Target, a HEPN domain-containing protein from Vibrionaceae: MTRSEIMKTAWNIAKEAAAKTGYKAKEFFSESLKMAWTMAKQEVKTIKERLVELGGKEYTAHNCNRVYLTLDQFNEITNLGYNLNEYRNKFYADLDDNRIYRKISKNGKSKIYHEFDLASWA

Starting binder, a 117-residue nanobody (VHH): QLQLVESGGGLVQAGGSLRLSCTASGSALFSGWFRQGPGKEREFVAVIASMSGETYYVDSVKGRFTISRDNAKNTLYLQMNSLKSEDTAVYYCAAFKVGNYGLSEYWGKGTRVTVSS

This is the structural model for those sequences.
Amino acid sequence: MTRSEIMKTAWNIAKEAAAKTGYKAKEFFSESLKMAWTMAKQEVKTIKERLVELGGKEYTAHNCNRVYLTLDQFNEITNLGYNLNEYRNKFYADLDDNRIYRKISKNGKSKIYHEFDLASWA
Amino acid sequence: QLQLVESGGGLVQAGGSLRLSCTASGSALFSGWFRQGPGKEREFVAVIASMSGETYYVDSVKGRFTISRDNAKNTLYLQMNSLKSEDTAVYYCAAFKVGNYGLSEYWGKGTRVTVSS
Repeated sequence: MTRSEIMKTAWNIAKEAAAKTGYKAKEFFSESLKMAWTMAKQEVKTIKERLVELGGKEYTAHNCNRVYLTLDQFNEITNLGYNLNEYRNKFYADLDDNRIYRKISKNGKSKIYHEFDLASWA
Repeated sequence: QLQLVESGGGLVQAGGSLRLSCTASGSALFSGWFRQGPGKEREFVAVIASMSGETYYVDSVKGRFTISRDNAKNTLYLQMNSLKSEDTAVYYCAAFKVGNYGLSEYWGKGTRVTVSS
């Protein structure tokens, strides 16, 4: 994060605290600035953020925590270079176990293959 | 997941005192108390900043209520003195952590305080 981004983040946090309490944002700015610097020191995007930036589609219903991927998105992440029928093959990242799976559906049956560990994503 | 458990509510005479407690399973940037009286929306009561220890109160409780935190026990307190019938409400512990975009809110189930005249 740049210094400008840190300052903007600190003001956004302070404004939210002000909205909840009725105090002015400046009353919360020092605490918010300390937190914004802590966030800057942890300058690592989450796996979910990286997947969504790539164009992945989140699915969080029924206790699932997944991001669905096109074949092109899957190949960009994994470098496996698959050329598969996307009608029958669906790809998703499971954020609970940090893995990418391929689900094949045929005749009402499904098979799921573990294709890639997201810990290996450069 | 940040879990919050309140205790210490009950029935008290006007002019009396109560101390509410809230045990948290983790830390937050701000922690505080909100309340919802009969037929009213939930309102802010008090908040404490975790790093600085600065405290903030709604005007109607200033001088009567004191928010504090025991970091060793991970417990938030609200000392309520000189209670009035207007203080009758369900009191909720709240914690605000920095999330992916702004503050994430966590709420307890509430503890009832009834102030009789």

The site is mostly helical. On the target, Ile13, Ala17, Phe28, Met35, Met39 and the loop residue Tyr23 offer hydrophobic surface among the charged side chains of Glu16, Lys20, Glu27, Glu31 and Lys34. Residues are numbered sequentially along each chain, not by an antibody scheme. All structures and changes in binding are computed, and none has been checked by experiment. Each design adds one binder mutation to the reference, the best design up to that point.

The first design carries S52R. Binder Ser52 hydrogen-bonds to target Glu31 through both backbone and side chain. Against the target, the variant is predicted to perform worse than the reference. No reliable pose emerges, but arginine probably cannot reproduce the short hydroxyl bond.

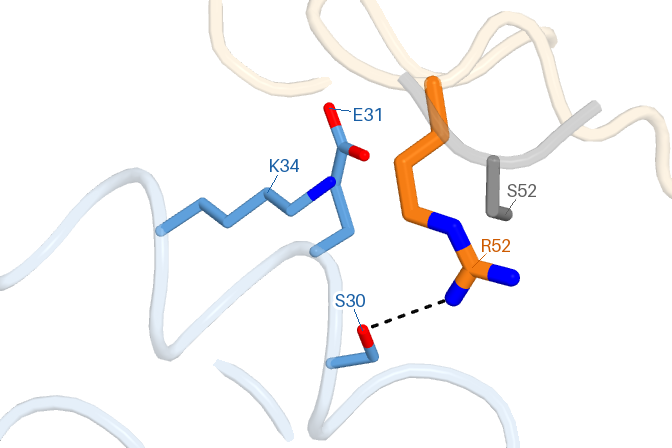
S52R beside target Ser30, Glu31 and Lys34, with the old side chain in gray, the new one in orange and target residues in blue. The close-ups each come from a single predicted structure, whose polar contacts are dashed; some don't hold up in repeat predictions, and the text doesn't count them.

F30M replaces a ring that lies against target Ala17, Phe28 and Glu31. Predicted affinity stays about the same, and the reference is unchanged. Methionine keeps the Ala17 and Phe28 contacts, while binder Leu29 and Val47 pick up target Ile13 and Thr21, respectively. A flexible hydrophobic chain seems an adequate substitute here.

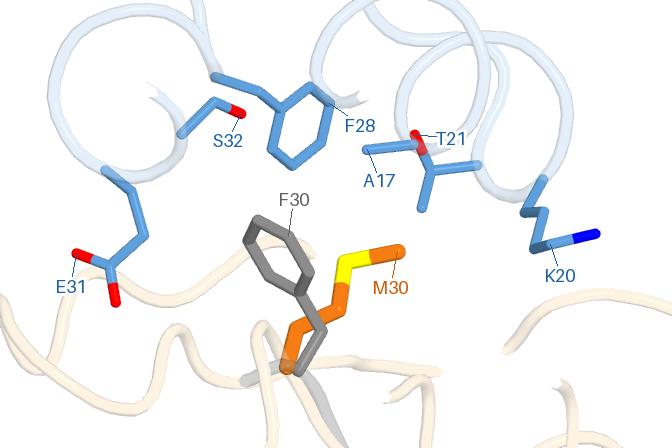
F30M among target Ala17, Phe28 and Glu31.

G102R adds a side chain where glycine only grazes target Glu16. This binder is expected to bind more avidly and becomes the reference. Arg102 rests against Glu16 and forms a salt bridge with it, while binder Tyr101 gains contact with target Met1 and Met39. The new charge pair is the likely benefit, perhaps helped by the neighboring packing.

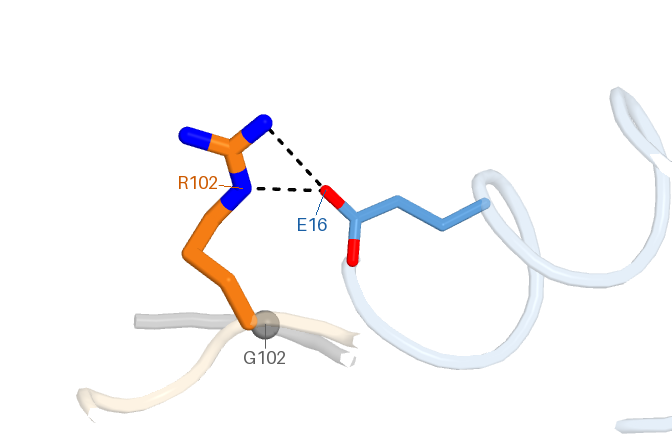
G102R beside target Glu16.

L103V shortens a residue that contacts target Glu16 and Ala17 and makes a backbone hydrogen bond to Glu16. With valine, the modelled binder holds the target far less firmly. Its placement is uncertain; the shorter, β-branched side chain may fail to reach the helix that leucine covers.

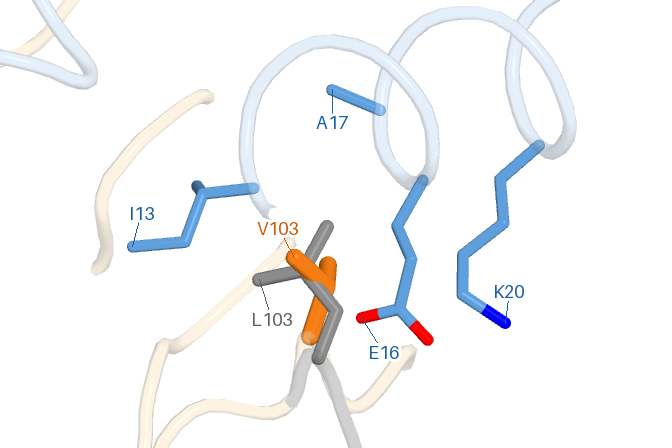
L103V with target Ile13, Glu16, Ala17 and Lys20.

Y56H alters a tyrosine that touches target Tyr23 and Phe28 and hydrogen-bonds to the Glu27 backbone. The variant is predicted to perform on par with the reference and is not kept. Histidine retains the bond and the Tyr23 contact but trades Phe28 for Glu27. Binder Tyr57 loses its backbone bond to target Tyr23, a loss possibly offset by new packing from binder Phe34, Val47 and Leu103.

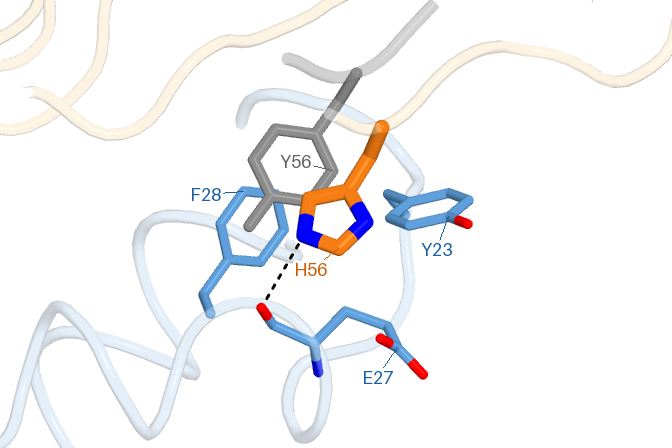
Y56H near target Tyr23, Glu27 and Phe28.

M51F changes a residue that lies across target Glu31, Lys34 and Met35, with a backbone bond to Glu31. Predicted affinity goes up, and the mutation is carried forward. Phenylalanine has the same partners, and binder Leu103 gains contact with target Lys20. A broad, rigid ring may cover this helix face better than methionine does.

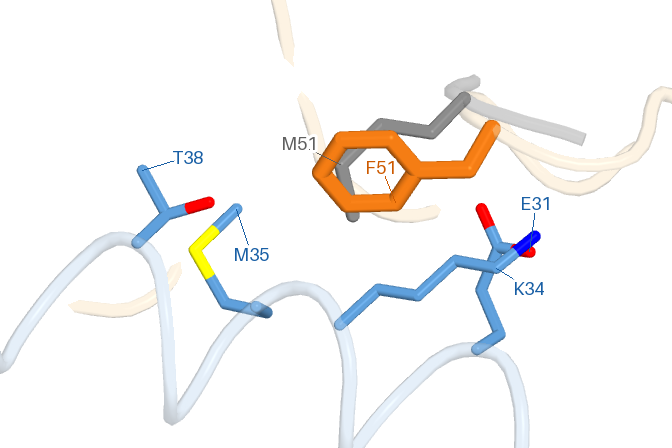
M51F with target Glu31, Lys34, Met35 and Thr38.

A49P replaces an alanine that sits against target Glu31. The binder is expected to bind far less avidly than the reference. No dependable complex is obtained. Proline may distort the adjoining binder residues 50 to 52, whose backbone bonds to Glu31.

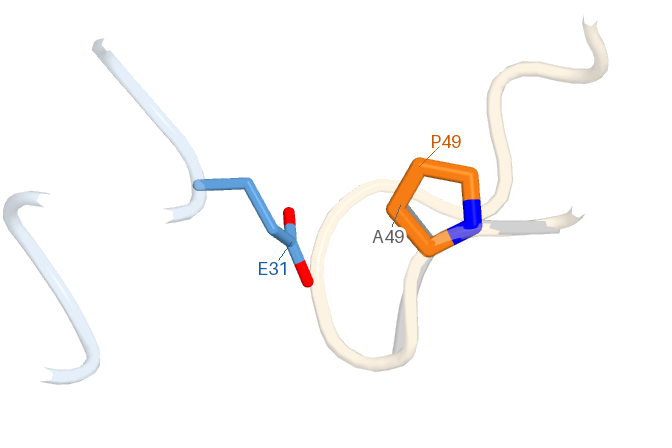
A49P laid onto the earlier design's pose, beside target Glu31.

L29Y enlarges a side chain in contact with target Glu31 and Met35. With tyrosine, the binder is computed to hold the target less firmly. Tyr29 keeps both partners, reaches target Ile13 and hydrogen-bonds to Ser32, while binder Leu103 loses target Lys20. The added contacts do not explain the decline, though the bulkier ring may disturb the surrounding fit.

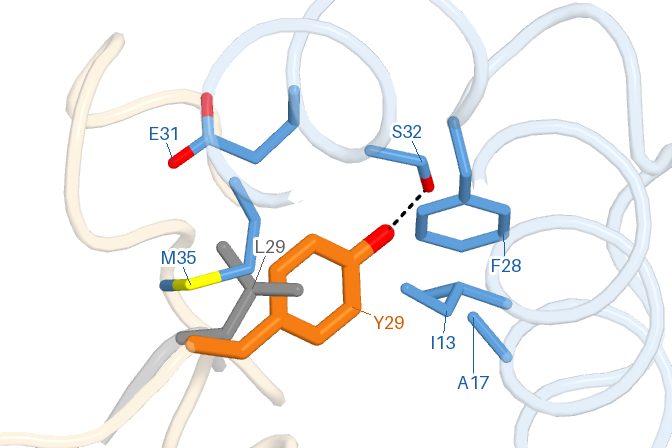
L29Y among target Ile13, Glu31, Ser32 and Met35.

F30H puts an imidazole where phenylalanine meets target Ala17, Phe28 and Glu31. Against the target, the variant is predicted to perform far worse than the reference. It cannot be placed with confidence. Since methionine is tolerated, the likely problem is a polar ring in a hydrophobic patch.

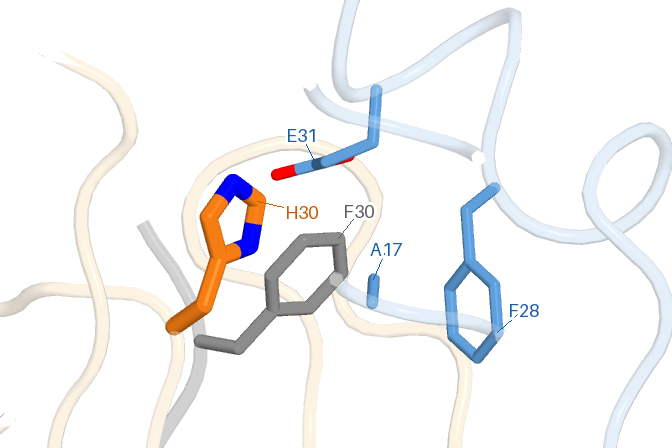
F30H laid onto the earlier design's pose, with target Ala17, Phe28 and Glu31.

E54R reverses the charge of a residue with no consistent target contact. Predicted affinity rises, and this design becomes the reference. Arg54 forms a salt bridge with target Glu27 and hydrogen-bonds to its backbone. The mutation plausibly turns repulsion between acidic groups into attraction.

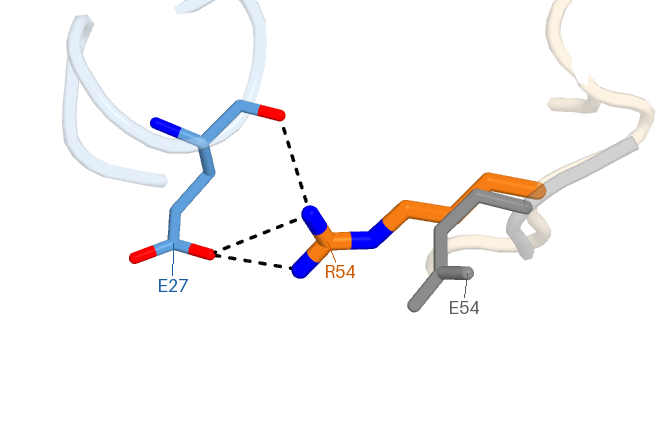
E54R beside target Glu27.

S50W introduces a large ring at a position that meets target Glu31 through a backbone hydrogen bond. The binder is expected to bind about as avidly as the reference, which keeps serine. Trp50 makes the same bond and adds no contact, suggesting that this side chain points away from the target.

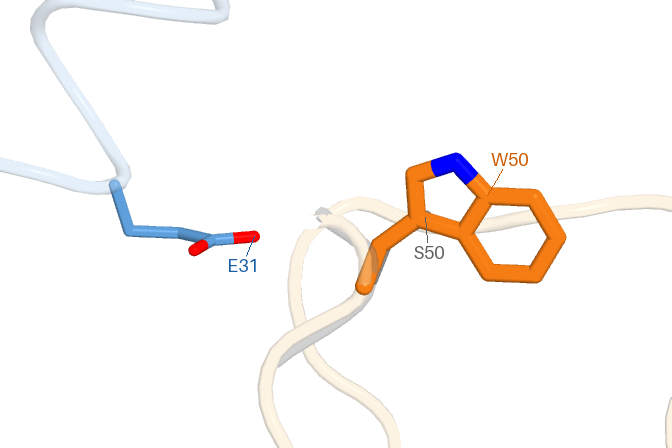
S50W beside target Glu31.

F51Y adds a hydroxyl to the ring covering target Glu31, Lys34 and Met35. With tyrosine, the modelled binder holds the target about as firmly, so Phe51 stays. The packing and the backbone bond to Glu31 persist, joined by a hydrogen bond to target Thr38. That bond may merely repay the cost of taking the hydroxyl out of water.

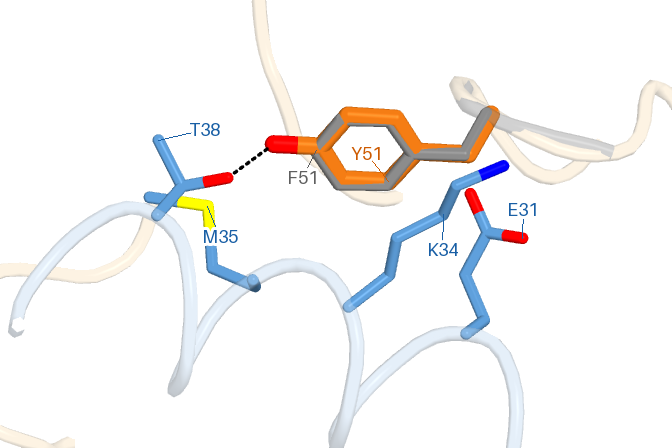
F51Y with target Glu31, Lys34, Met35 and Thr38.

A49Y swaps the methyl group next to target Glu31 for an aromatic side chain. The variant is predicted to perform far worse than the reference. Its binding mode is unresolved, but there is probably too little room for a ring.

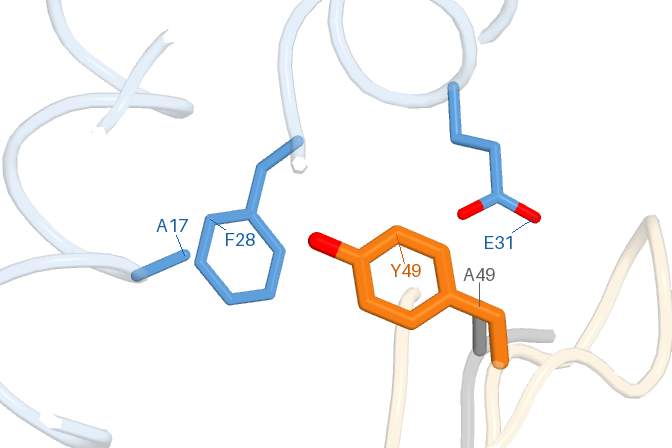
A49Y near target Ala17, Phe28 and Glu31.

V98I adds one carbon to a residue nestled among target Ile13, Met35 and Met39. Predicted affinity drops sharply. Isoleucine touches the same residues, so the contacts do not account for the loss. Valine may already fill the available space.

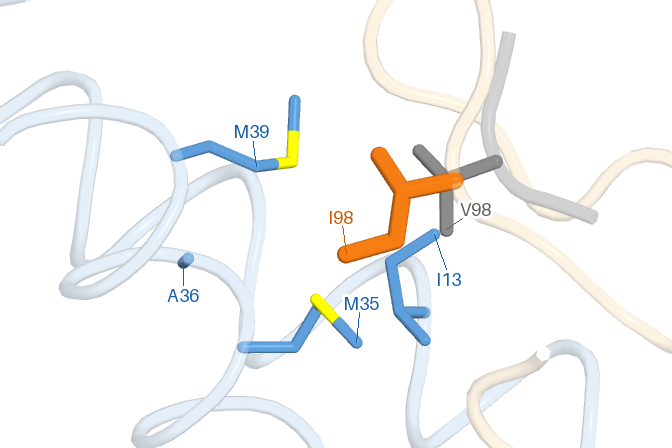
V98I among target Ile13, Met35, Ala36 and Met39.

F96R places a positive charge where phenylalanine leans on target Lys20. The binder is expected to bind far less avidly than the reference. The pose shifts: Arg96 and binder Leu103 meet target Met35, and binder Val98 reaches target Thr38 and Gln42. Meanwhile binder Phe30 leaves target Ala17 and Phe28, and binder Leu29 leaves Glu31. Repulsion from Lys20 and loss of the ring could both drive this rearrangement.

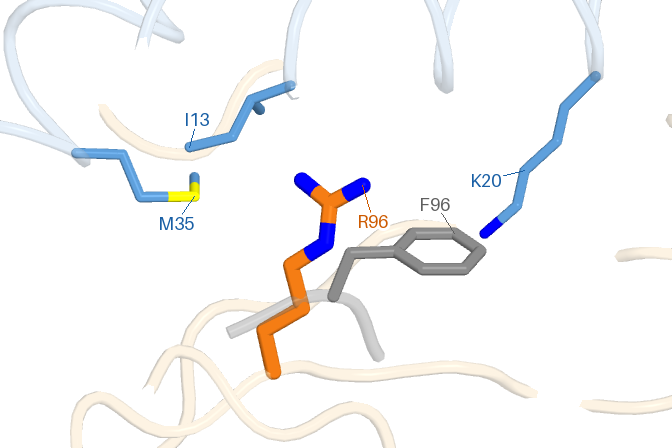
F96R with the old binder laid onto the new pose, showing target Ile13, Lys20 and Met35.

L29R substitutes arginine for the leucine on target Glu31 and Met35. With it, the binder is computed to hold the target much less firmly. Arg29 touches only Met35 and forms no salt bridge, while binder Phe30 exchanges target Ala17 for Met35. Taken with L29Y, this suggests a preference for a compact aliphatic residue.

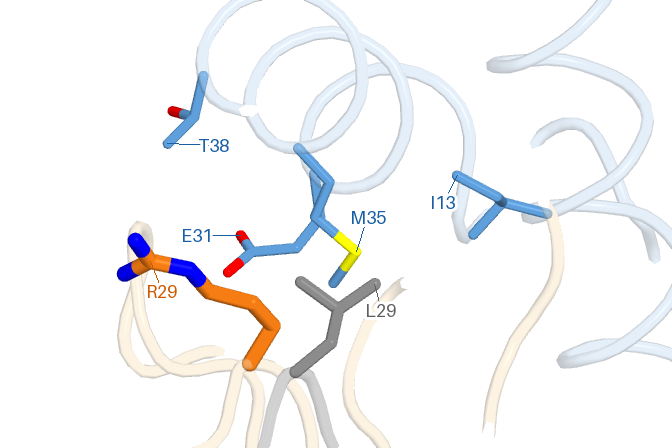
L29R near target Ile13, Glu31, Met35 and Thr38.

F30Y adds a hydroxyl to the ring facing target Ala17, Phe28 and Glu31. Predicted performance is on par with the reference, and Phe30 is retained. Tyrosine preserves these contacts and hydrogen-bonds to the Phe28 backbone. Hydrophobic bulk, shared by phenylalanine, methionine and tyrosine, appears to matter more than the extra bond.

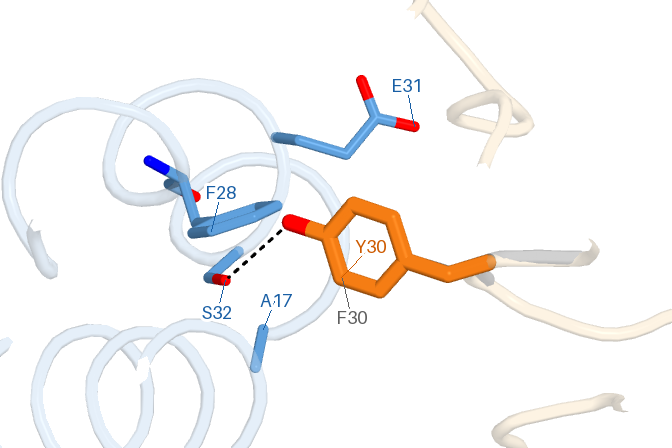
F30Y with target Ala17, Phe28, Glu31 and Ser32.

A49F puts a nonpolar ring in place of the alanine adjoining target Glu31. Predicted affinity falls steeply. As with proline and tyrosine, no trustworthy pose results, consistent with a tight position that needs a small side chain and an undistorted backbone.

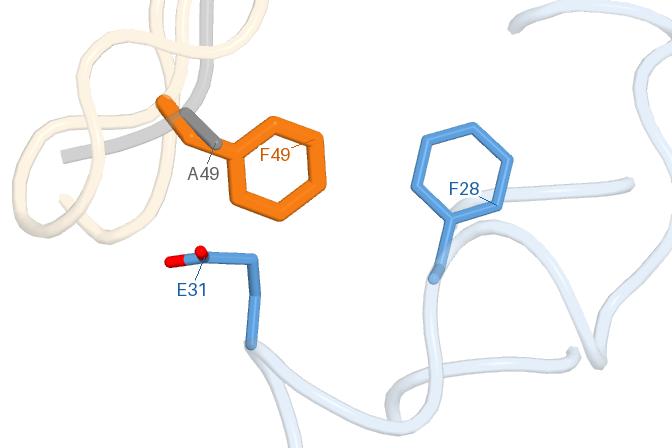
A49F beside target Phe28 and Glu31.

The best design of the series combines M51F, E54R and G102R and is predicted to bind far better than the start, with a confidently modelled interface. Its sequence is: QLQLVESGGGLVQAGGSLRLSCTASGSALFSGWFRQGPGKEREFVAVIASFSGRTYYVDSVKGRFTISRDNAKNTLYLQMNSLKSEDTAVYYCAAFKVGNYRLSEYWGKGTRVTVSS

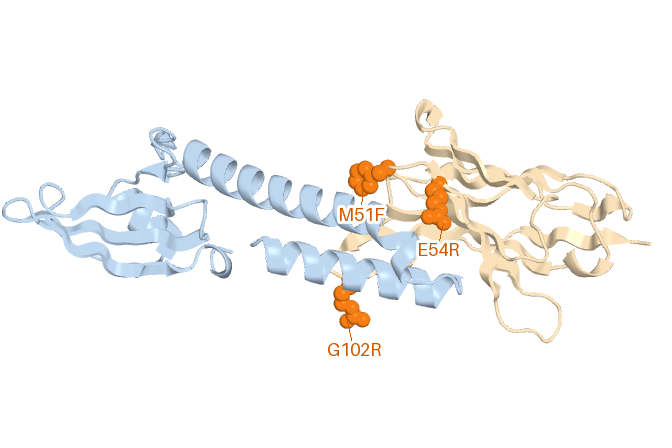
The whole final complex, with the target in pale blue, the binder in pale orange and the side chains changed by M51F, E54R and G102R as orange spheres.

The predictions favor a binder with a closely fitted hydrophobic center and positive charges facing the target's flanking glutamates. Arginine suits binder positions 54 and 102, where it pairs with target Glu27 and Glu16, respectively. Target Glu31 is held by the backbone of binder residues 50 to 52, an arrangement best served by a small Ala49, the hydroxyl of Ser52 and an aromatic ring at 51.

For packing, the predictions prefer leucine at binder positions 29 and 103, valine at 98, phenylalanine at 96 and a sizeable hydrophobic residue at 30. Position 50 accepts tryptophan and position 56 accepts histidine, without gain. The changes to avoid are rings or proline at 49, arginine at 29, 52 or 96, histidine at 30, tyrosine at 29, and even the modest swaps to isoleucine at 98 or valine at 103. An added hydrogen bond alone, at 29, 30 or 51, brings no predicted improvement.